A nanobody against an Ignavibacteria SmpA/OmlA domain lipoprotein

The starting design is a 115-residue nanobody that sets all three CDRs against its target, an SmpA/OmlA domain-containing lipoprotein from Ignavibacteria. Every structure and change in binding here comes from computation rather than experiment. Numbering is sequential along each chain, not by an antibody scheme.

Target: MKKKFLFITLTLAILTSSGCYTVNTLKDQLQNWMGRTETELIHSWGAPSRDYPDGKGGKILIYNEKDYDGSTRIIQMYINKESKIYYFQVRWE

Starting nanobody: EVQLVESGGGLVQAGESLRLSCAASGSISTFILIGWYRQPPGKQREGVAAIGSLGDTSYAESVKGRFAISKANAKNTVYLQMNSLRPEDTAVYYCKVLRPGRAYWGQGTQVTVSS

Co-folded model of the target and the binder:
Amino acid sequence: MKKKFLFITLTLAILTSSGCYTVNTLKDQLQNWMGRTETELIHSWGAPSRDYPDGKGGKILIYNEKDYDGSTRIIQMYINKESKIYYFQVRWE
Amino acid sequence: EVQLVESGGGLVQAGESLRLSCAASGSISTFILIGWYRQPPGKQREGVAAIGSLGDTSYAESVKGRFAISKANAKNTVYLQMNSLRPEDTAVYYCKVLRPGRAYWGQGTQVTVSS
């Protein structure tokens, strides 16, 4: 007589997502600009520090913001050939 | 130049409410972000709430549902309504205006929440 051990293979679906989000309020705000136009952006934010053509009829707008603590935040807003925002990056120097 | 003056801080009991005000001198008609930051004792300054030029609001997870940011355009003033305050909300609260080229900060207002 064969004994059956029921191996409960608990594939523990790890429900701890990396979803303890530290809300980055700036990145949340930048996400809301996706799909809006370059003209809307410049009217709301003012002129960028510089821009670059992307070689595909679009451009990248660069906003440099020096903070009081000496750090510099660099916001890059990617504009497609239809003058719409489709991507952003934020970095610090 | 833009100058920012915070007010409305103080000592309160846990569960109570406070409203902070940030009055701007000078134009804030163009901006990337206006927000509230806080520095708890012995910790680094952290973002609390923000309002963008589109009028949309964002919050740190620890304050969602308890805090509300608003802007009175005609008064050149930004508010932070803080409800259901907890001892861990104890900090110096700073107003910030982020514009192309420069961030402007207020001097801060102390909020102390006793248990």

CDR2 lies along the target's helical residues Thr25, Gln29, Asn32 and Trp33. CDR1 covers the target's Ser44, Trp45 and Ile75, while CDR3 runs beside the strand from Tyr63 to Asp67, where the nanobody's Lys96 forms a salt bridge with Asp67.

We begin with Ile32→Leu in CDR1, and of the two designs, the parent sequence is the better predicted binder. Isoleucine rests on the target's Trp45, Tyr63 and Ile75, whereas leucine misses Ile75. The nanobody's Leu33 and Asp56 also lose some packing. Moving the branch one carbon outward seems to spoil the fit despite similar hydrophobicity.

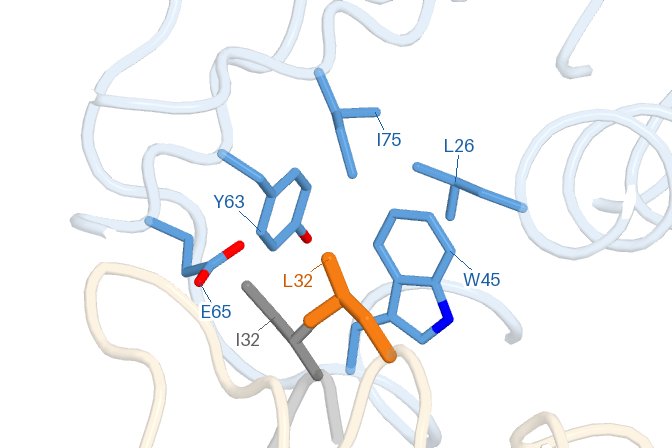
Ile32→Leu beside target Trp45, Tyr63 and Ile75, with the old side chain gray, the new one orange and target residues blue. Only one of the repeated predictions is pictured each time, with dashes for its possible hydrogen bonds; some don't hold up in repeat predictions, and the text doesn't count them.

With Gly101→Asp in CDR3, the modelled interaction loses strength against the parent sequence. Glycine makes a backbone-to-backbone hydrogen bond with the target's Asn64, which aspartate only grazes. The loop may need glycine's flexibility, or the new charge may sit poorly near the target's Glu65.

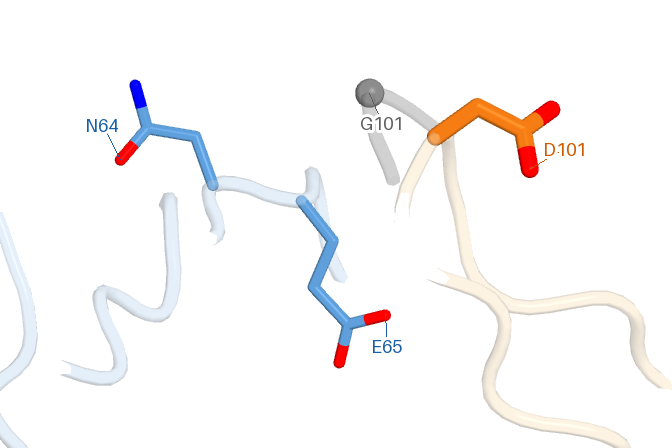
Gly101→Asp with target Asn64 and Glu65.

For Gly52→His in CDR2, we'd expect binding far weaker than that of the parent sequence. The glycine backbone hydrogen-bonds to the target's Gln29, and the mutant cannot be placed reliably at all. There is probably no room for a ring so close to the helix.

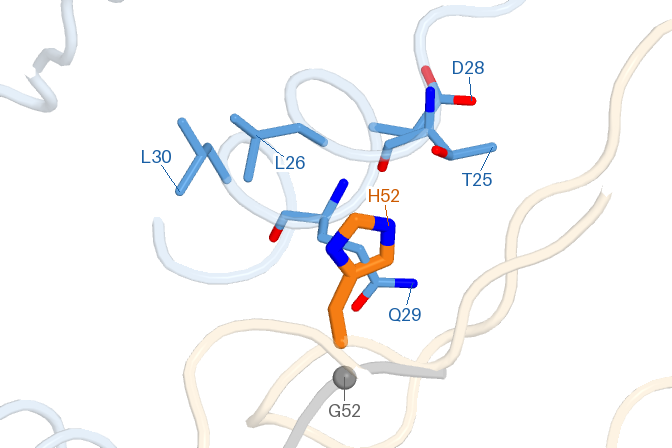
Gly52→His overlaid on the parent's pose, near target Thr25, Leu26 and Gln29.

Predicted binding after Asp56→Phe in CDR2 is stronger. Phenylalanine gives up aspartate's hydrogen bond to the target's Asn32, but still lies against that residue and keeps the backbone bond to Gln29. The nanobody's Ser58 gains a bond to the backbone of target Thr25. Shedding a charge that is costly to desolvate may matter more than adding the ring. This mutant becomes the parent sequence.

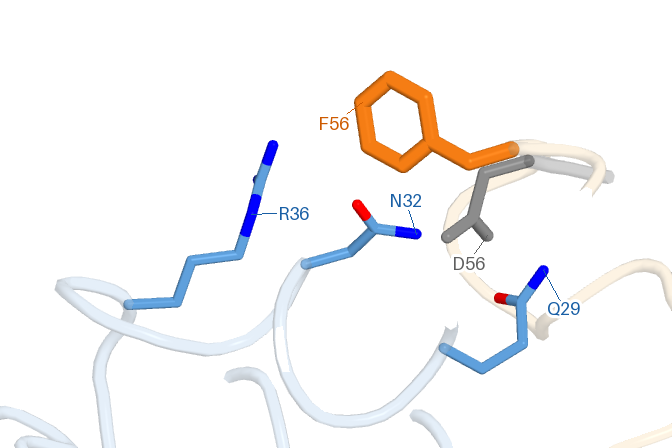
Asp56→Phe with target Gln29, Asn32 and Arg36.

Between the Thr30→Asn mutant in CDR1 and the parent sequence, neither is predicted to bind better. Threonine now only skims the target's His43, Ser44 and Trp45, while asparagine settles on Trp45. The nanobody's Ser53 gains a hydrogen bond to target Ser44 as its Phe31 loses one, apparently an even trade. Thr30 stays.

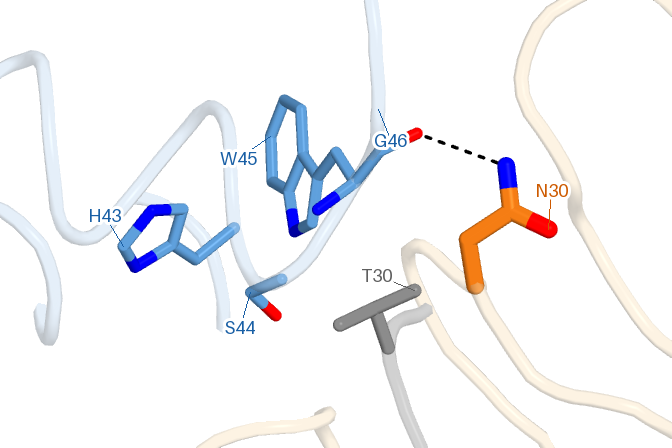
Thr30→Asn beside target His43, Ser44 and Trp45.

Ile51→Thr in CDR2 weakens the computed interaction. Either side chain hardly reaches the target's Gln29, so direct contacts don't explain it. The nanobody's Ser58 does shift, trading its bond to target Thr25 for packing and losing touch with Asp28, so isoleucine may support the loop from within.

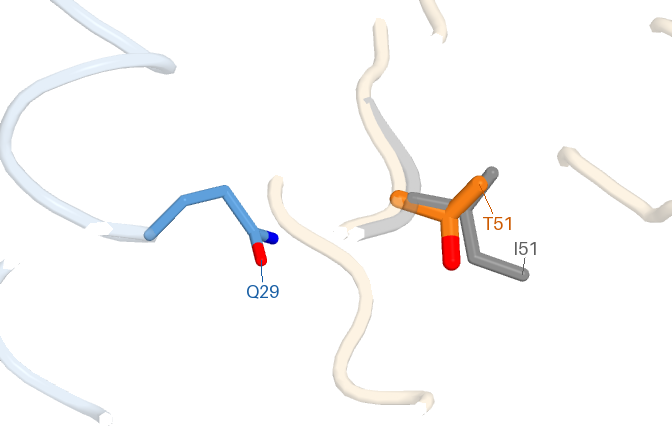
Ile51→Thr with target Gln29.

For Leu33→Ile in CDR1 together with Leu54→Ile in CDR2, we'd expect much weaker binding than the parent sequence gives. Yet position 33 keeps the target's Leu26 and adds Gln29, and position 54 still meets Asn32, Trp33 and Arg36. The contacts don't account for the drop, and neither mutation can be blamed alone.

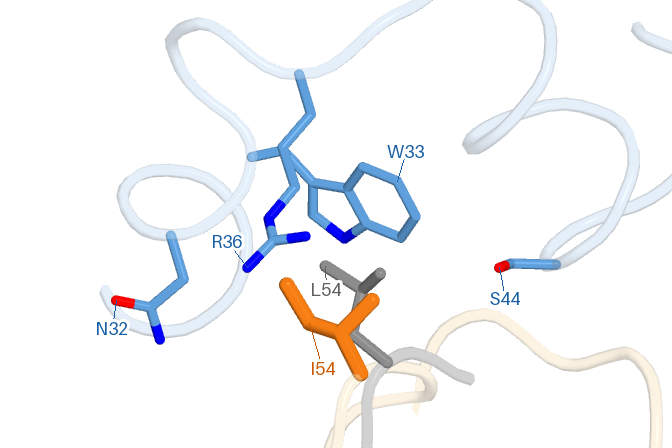
Leu54→Ile, one of the pair, with target Asn32, Trp33 and Arg36.

Binding after Leu54→Met is weaker in the model. Methionine holds on to the target's Trp33 and Arg36 but loses Asn32. Leucine's particular forked shape probably fills this hollow better than a flexible, unbranched chain.

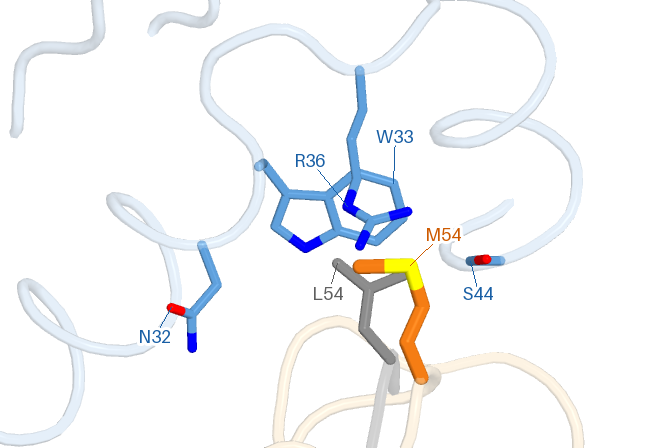
Leu54→Met among target Asn32, Trp33, Arg36 and Ser44.

Comparing Ile32→Thr with the parent sequence, the prediction favors the parent. Isoleucine here contacts the target's Trp45, Glu65 and Ile75, but the mutant docks differently, with threonine against Lys66. Threonine preserves the β-branch, yet seems too small and polar to anchor CDR1 on this largely hydrophobic patch.

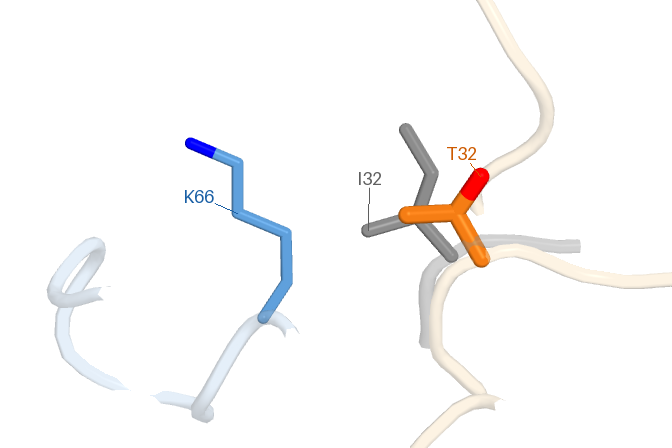
Ile32→Thr with target Lys66, the old binder overlaid on the new pose.

Ile32→Leu returns, now alongside Phe56, and the modelled interaction loses strength against the parent sequence. Leucine retains the target's Trp45 and Glu65 but again misses Ile75, and the nanobody's Ser58 loses its bond to target Thr25 and its contact with Asp28. The same loss in two backgrounds suggests that reaching Ile75 matters.

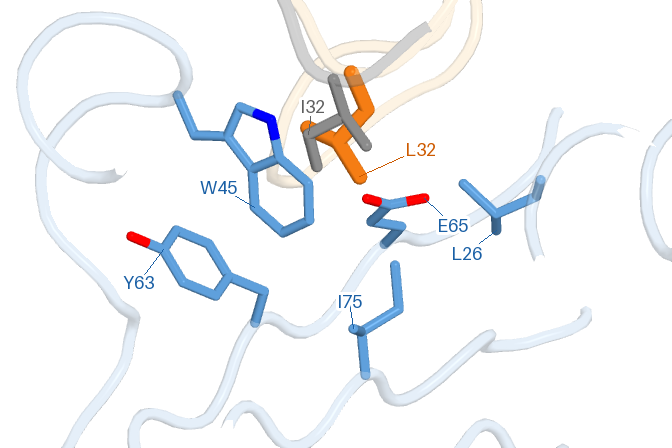
Ile32→Leu with target Leu26, Trp45, Tyr63, Glu65 and Ile75.

For Leu98→Met in CDR3, we'd expect stronger binding than with the parent sequence. Leucine touches the target's Glu65 and Arg73, and the longer methionine adds Leu26 and Ile75. The nanobody's Thr30 and Leu33 gain packing too, although Gly52 and Ser58 each lose a hydrogen bond. The extra hydrophobic contact plausibly outweighs those losses, and Met98 is carried forward.

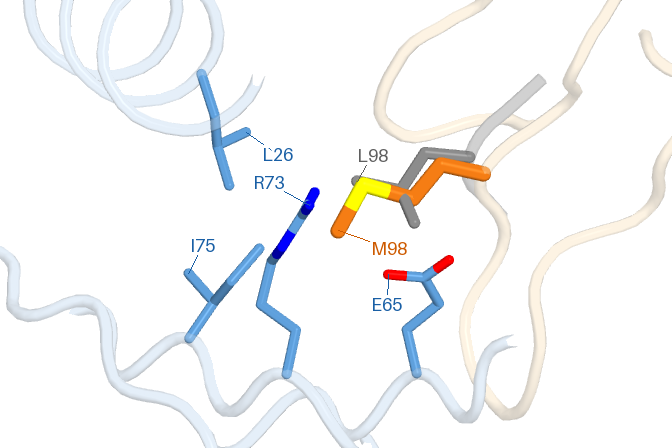
Leu98→Met with target Leu26, Glu65, Arg73 and Ile75.

Computed binding after Ser58→Asn in CDR2 plus Ala103→Ser in CDR3 is stronger. Serine at 58 bonds only to the target's Gln29, whereas asparagine also bonds to Asp28 and leans on Thr25. Serine at 103 gives up alanine's packing on target Asp67, keeps the backbone bond to Lys66 and adds a hydrogen bond to Glu65. Each offers an acidic side chain a neutral partner, so either could be responsible. Both join the parent sequence.

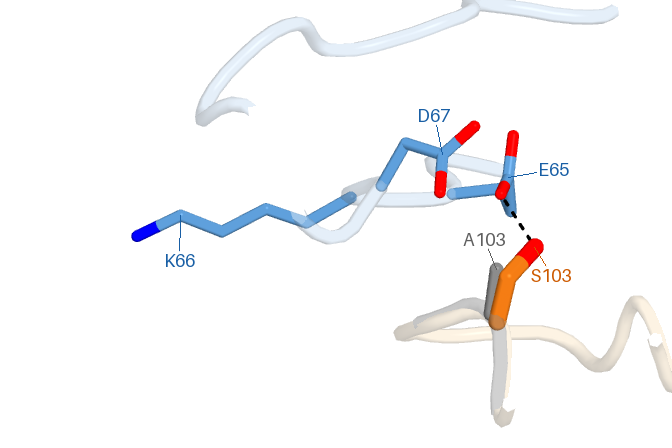
Ala103→Ser, one of the pair, with target Glu65, Lys66 and Asp67.

Set against the Leu54→His, Met98→Arg double mutant, the parent sequence is by far the better predicted binder. Leu54 sits on the target's Asn32, Trp33 and Arg36, and Met98 at this stage on Glu65, but the mutant has no dependable pose. Both mutations replace hydrophobic side chains with polar ones, and arginine might be repelled by target Arg73, though their effects can't be separated.

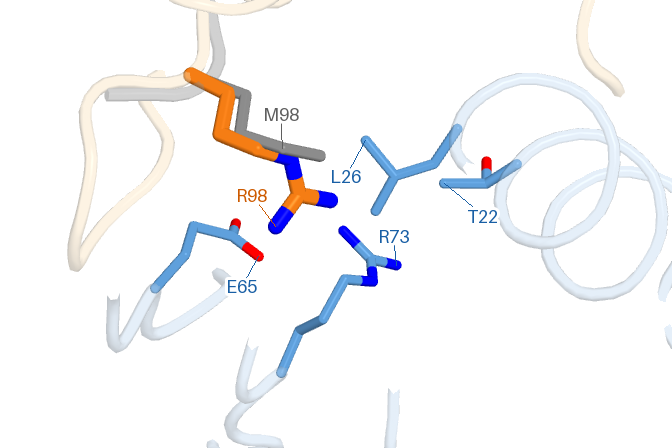
Met98→Arg, one of the pair, overlaid on the parent's pose near target Leu26, Glu65 and Arg73.

With Ser29→Thr in CDR1 and Phe56→Ser, the modelled interaction keeps about the strength of the parent sequence. The nanobody's position 29 only brushes target Ser44 either way. Serine at 56 preserves the backbone bond to target Gln29 and swaps packing on Asn32 for a hydrogen bond. This fits the idea that being uncharged matters more there than being aromatic, although the second mutation clouds the comparison. Neither is kept.

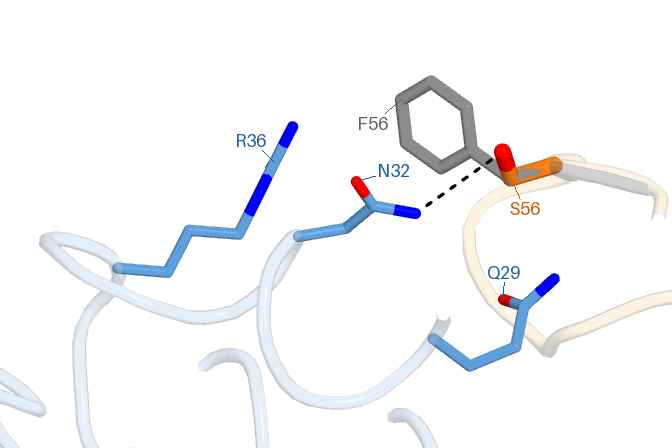
Phe56→Ser, one of the pair, with target Gln29, Asn32 and Arg36.

For Tyr59→Leu in CDR2, we'd expect binding on par with the parent sequence. Both side chains make only glancing contact with the target's Tyr21, so little seems at stake, and Tyr59 remains.

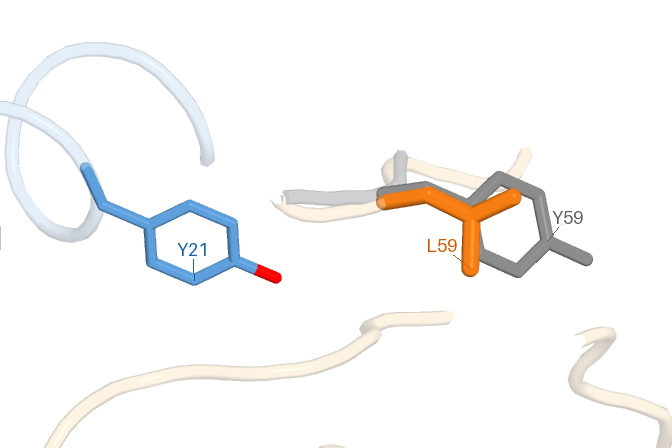
Tyr59→Leu with target Tyr21.

Predicted binding after Ile32→Tyr is about the same. Tyrosine keeps isoleucine's contacts with the target's Trp45 and Ile75 and adds Tyr63 and Glu65. New hydrogen bonds appear elsewhere, but the nanobody's Thr30 and Phe31 lose their hold on target Ser44, which may cancel the gain. Like isoleucine, and unlike leucine or threonine, tyrosine reaches Ile75. The parent sequence stands.

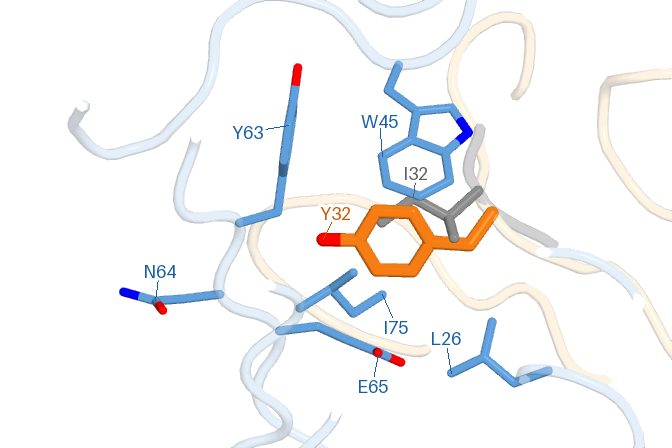
Ile32→Tyr with target Trp45, Tyr63, Glu65 and Ile75.

The best design overall carries Asp56→Phe, Ser58→Asn, Leu98→Met and Ala103→Ser. It is predicted to bind far better than the start, and its interface is modelled with confidence.

Final nanobody: EVQLVESGGGLVQAGESLRLSCAASGSISTFILIGWYRQPPGKQREGVAAIGSLGFTNYAESVKGRFAISKANAKNTVYLQMNSLRPEDTAVYYCKVMRPGRSYWGQGTQVTVSS

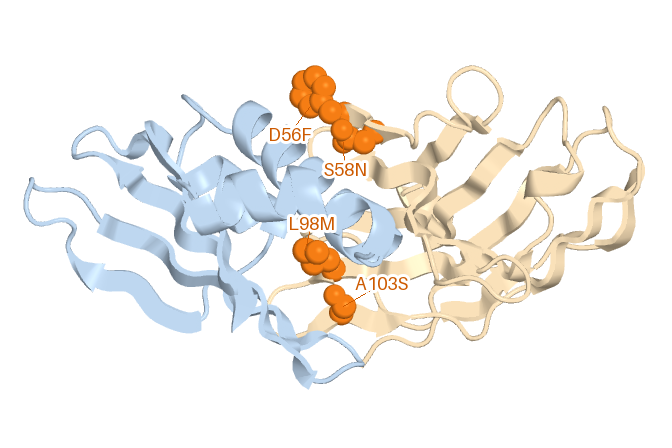
The final complex, with the target pale blue, the nanobody pale orange and the side chains that differ from the start as orange spheres.

For this target, the predictions favor well-fitted hydrophobic side chains at three nanobody positions: isoleucine, or equally tyrosine, at 32 to span the target's Trp45 and Ile75; leucine at 54 against Asn32, Trp33 and Arg36; and methionine at 98 beside Glu65. They favor an uncharged residue at 56, and the pairing of Asn58 and Ser103, which hydrogen-bond to the target's Asp28, Gln29 and Glu65. Glycine is preferred at 52 and 101, where the backbone comes close to the target, and isoleucine at 51. The changes tried at 29, 30 and 59 appear to matter little.

The predictions argue against leucine or threonine at 32, threonine at 51, histidine at 52, methionine at 54 and aspartate at 101, and against pairing Ile33 with Ile54 or His54 with Arg98. Even a swap between leucine and isoleucine can cost predicted affinity here, so shape deserves as much care as chemistry.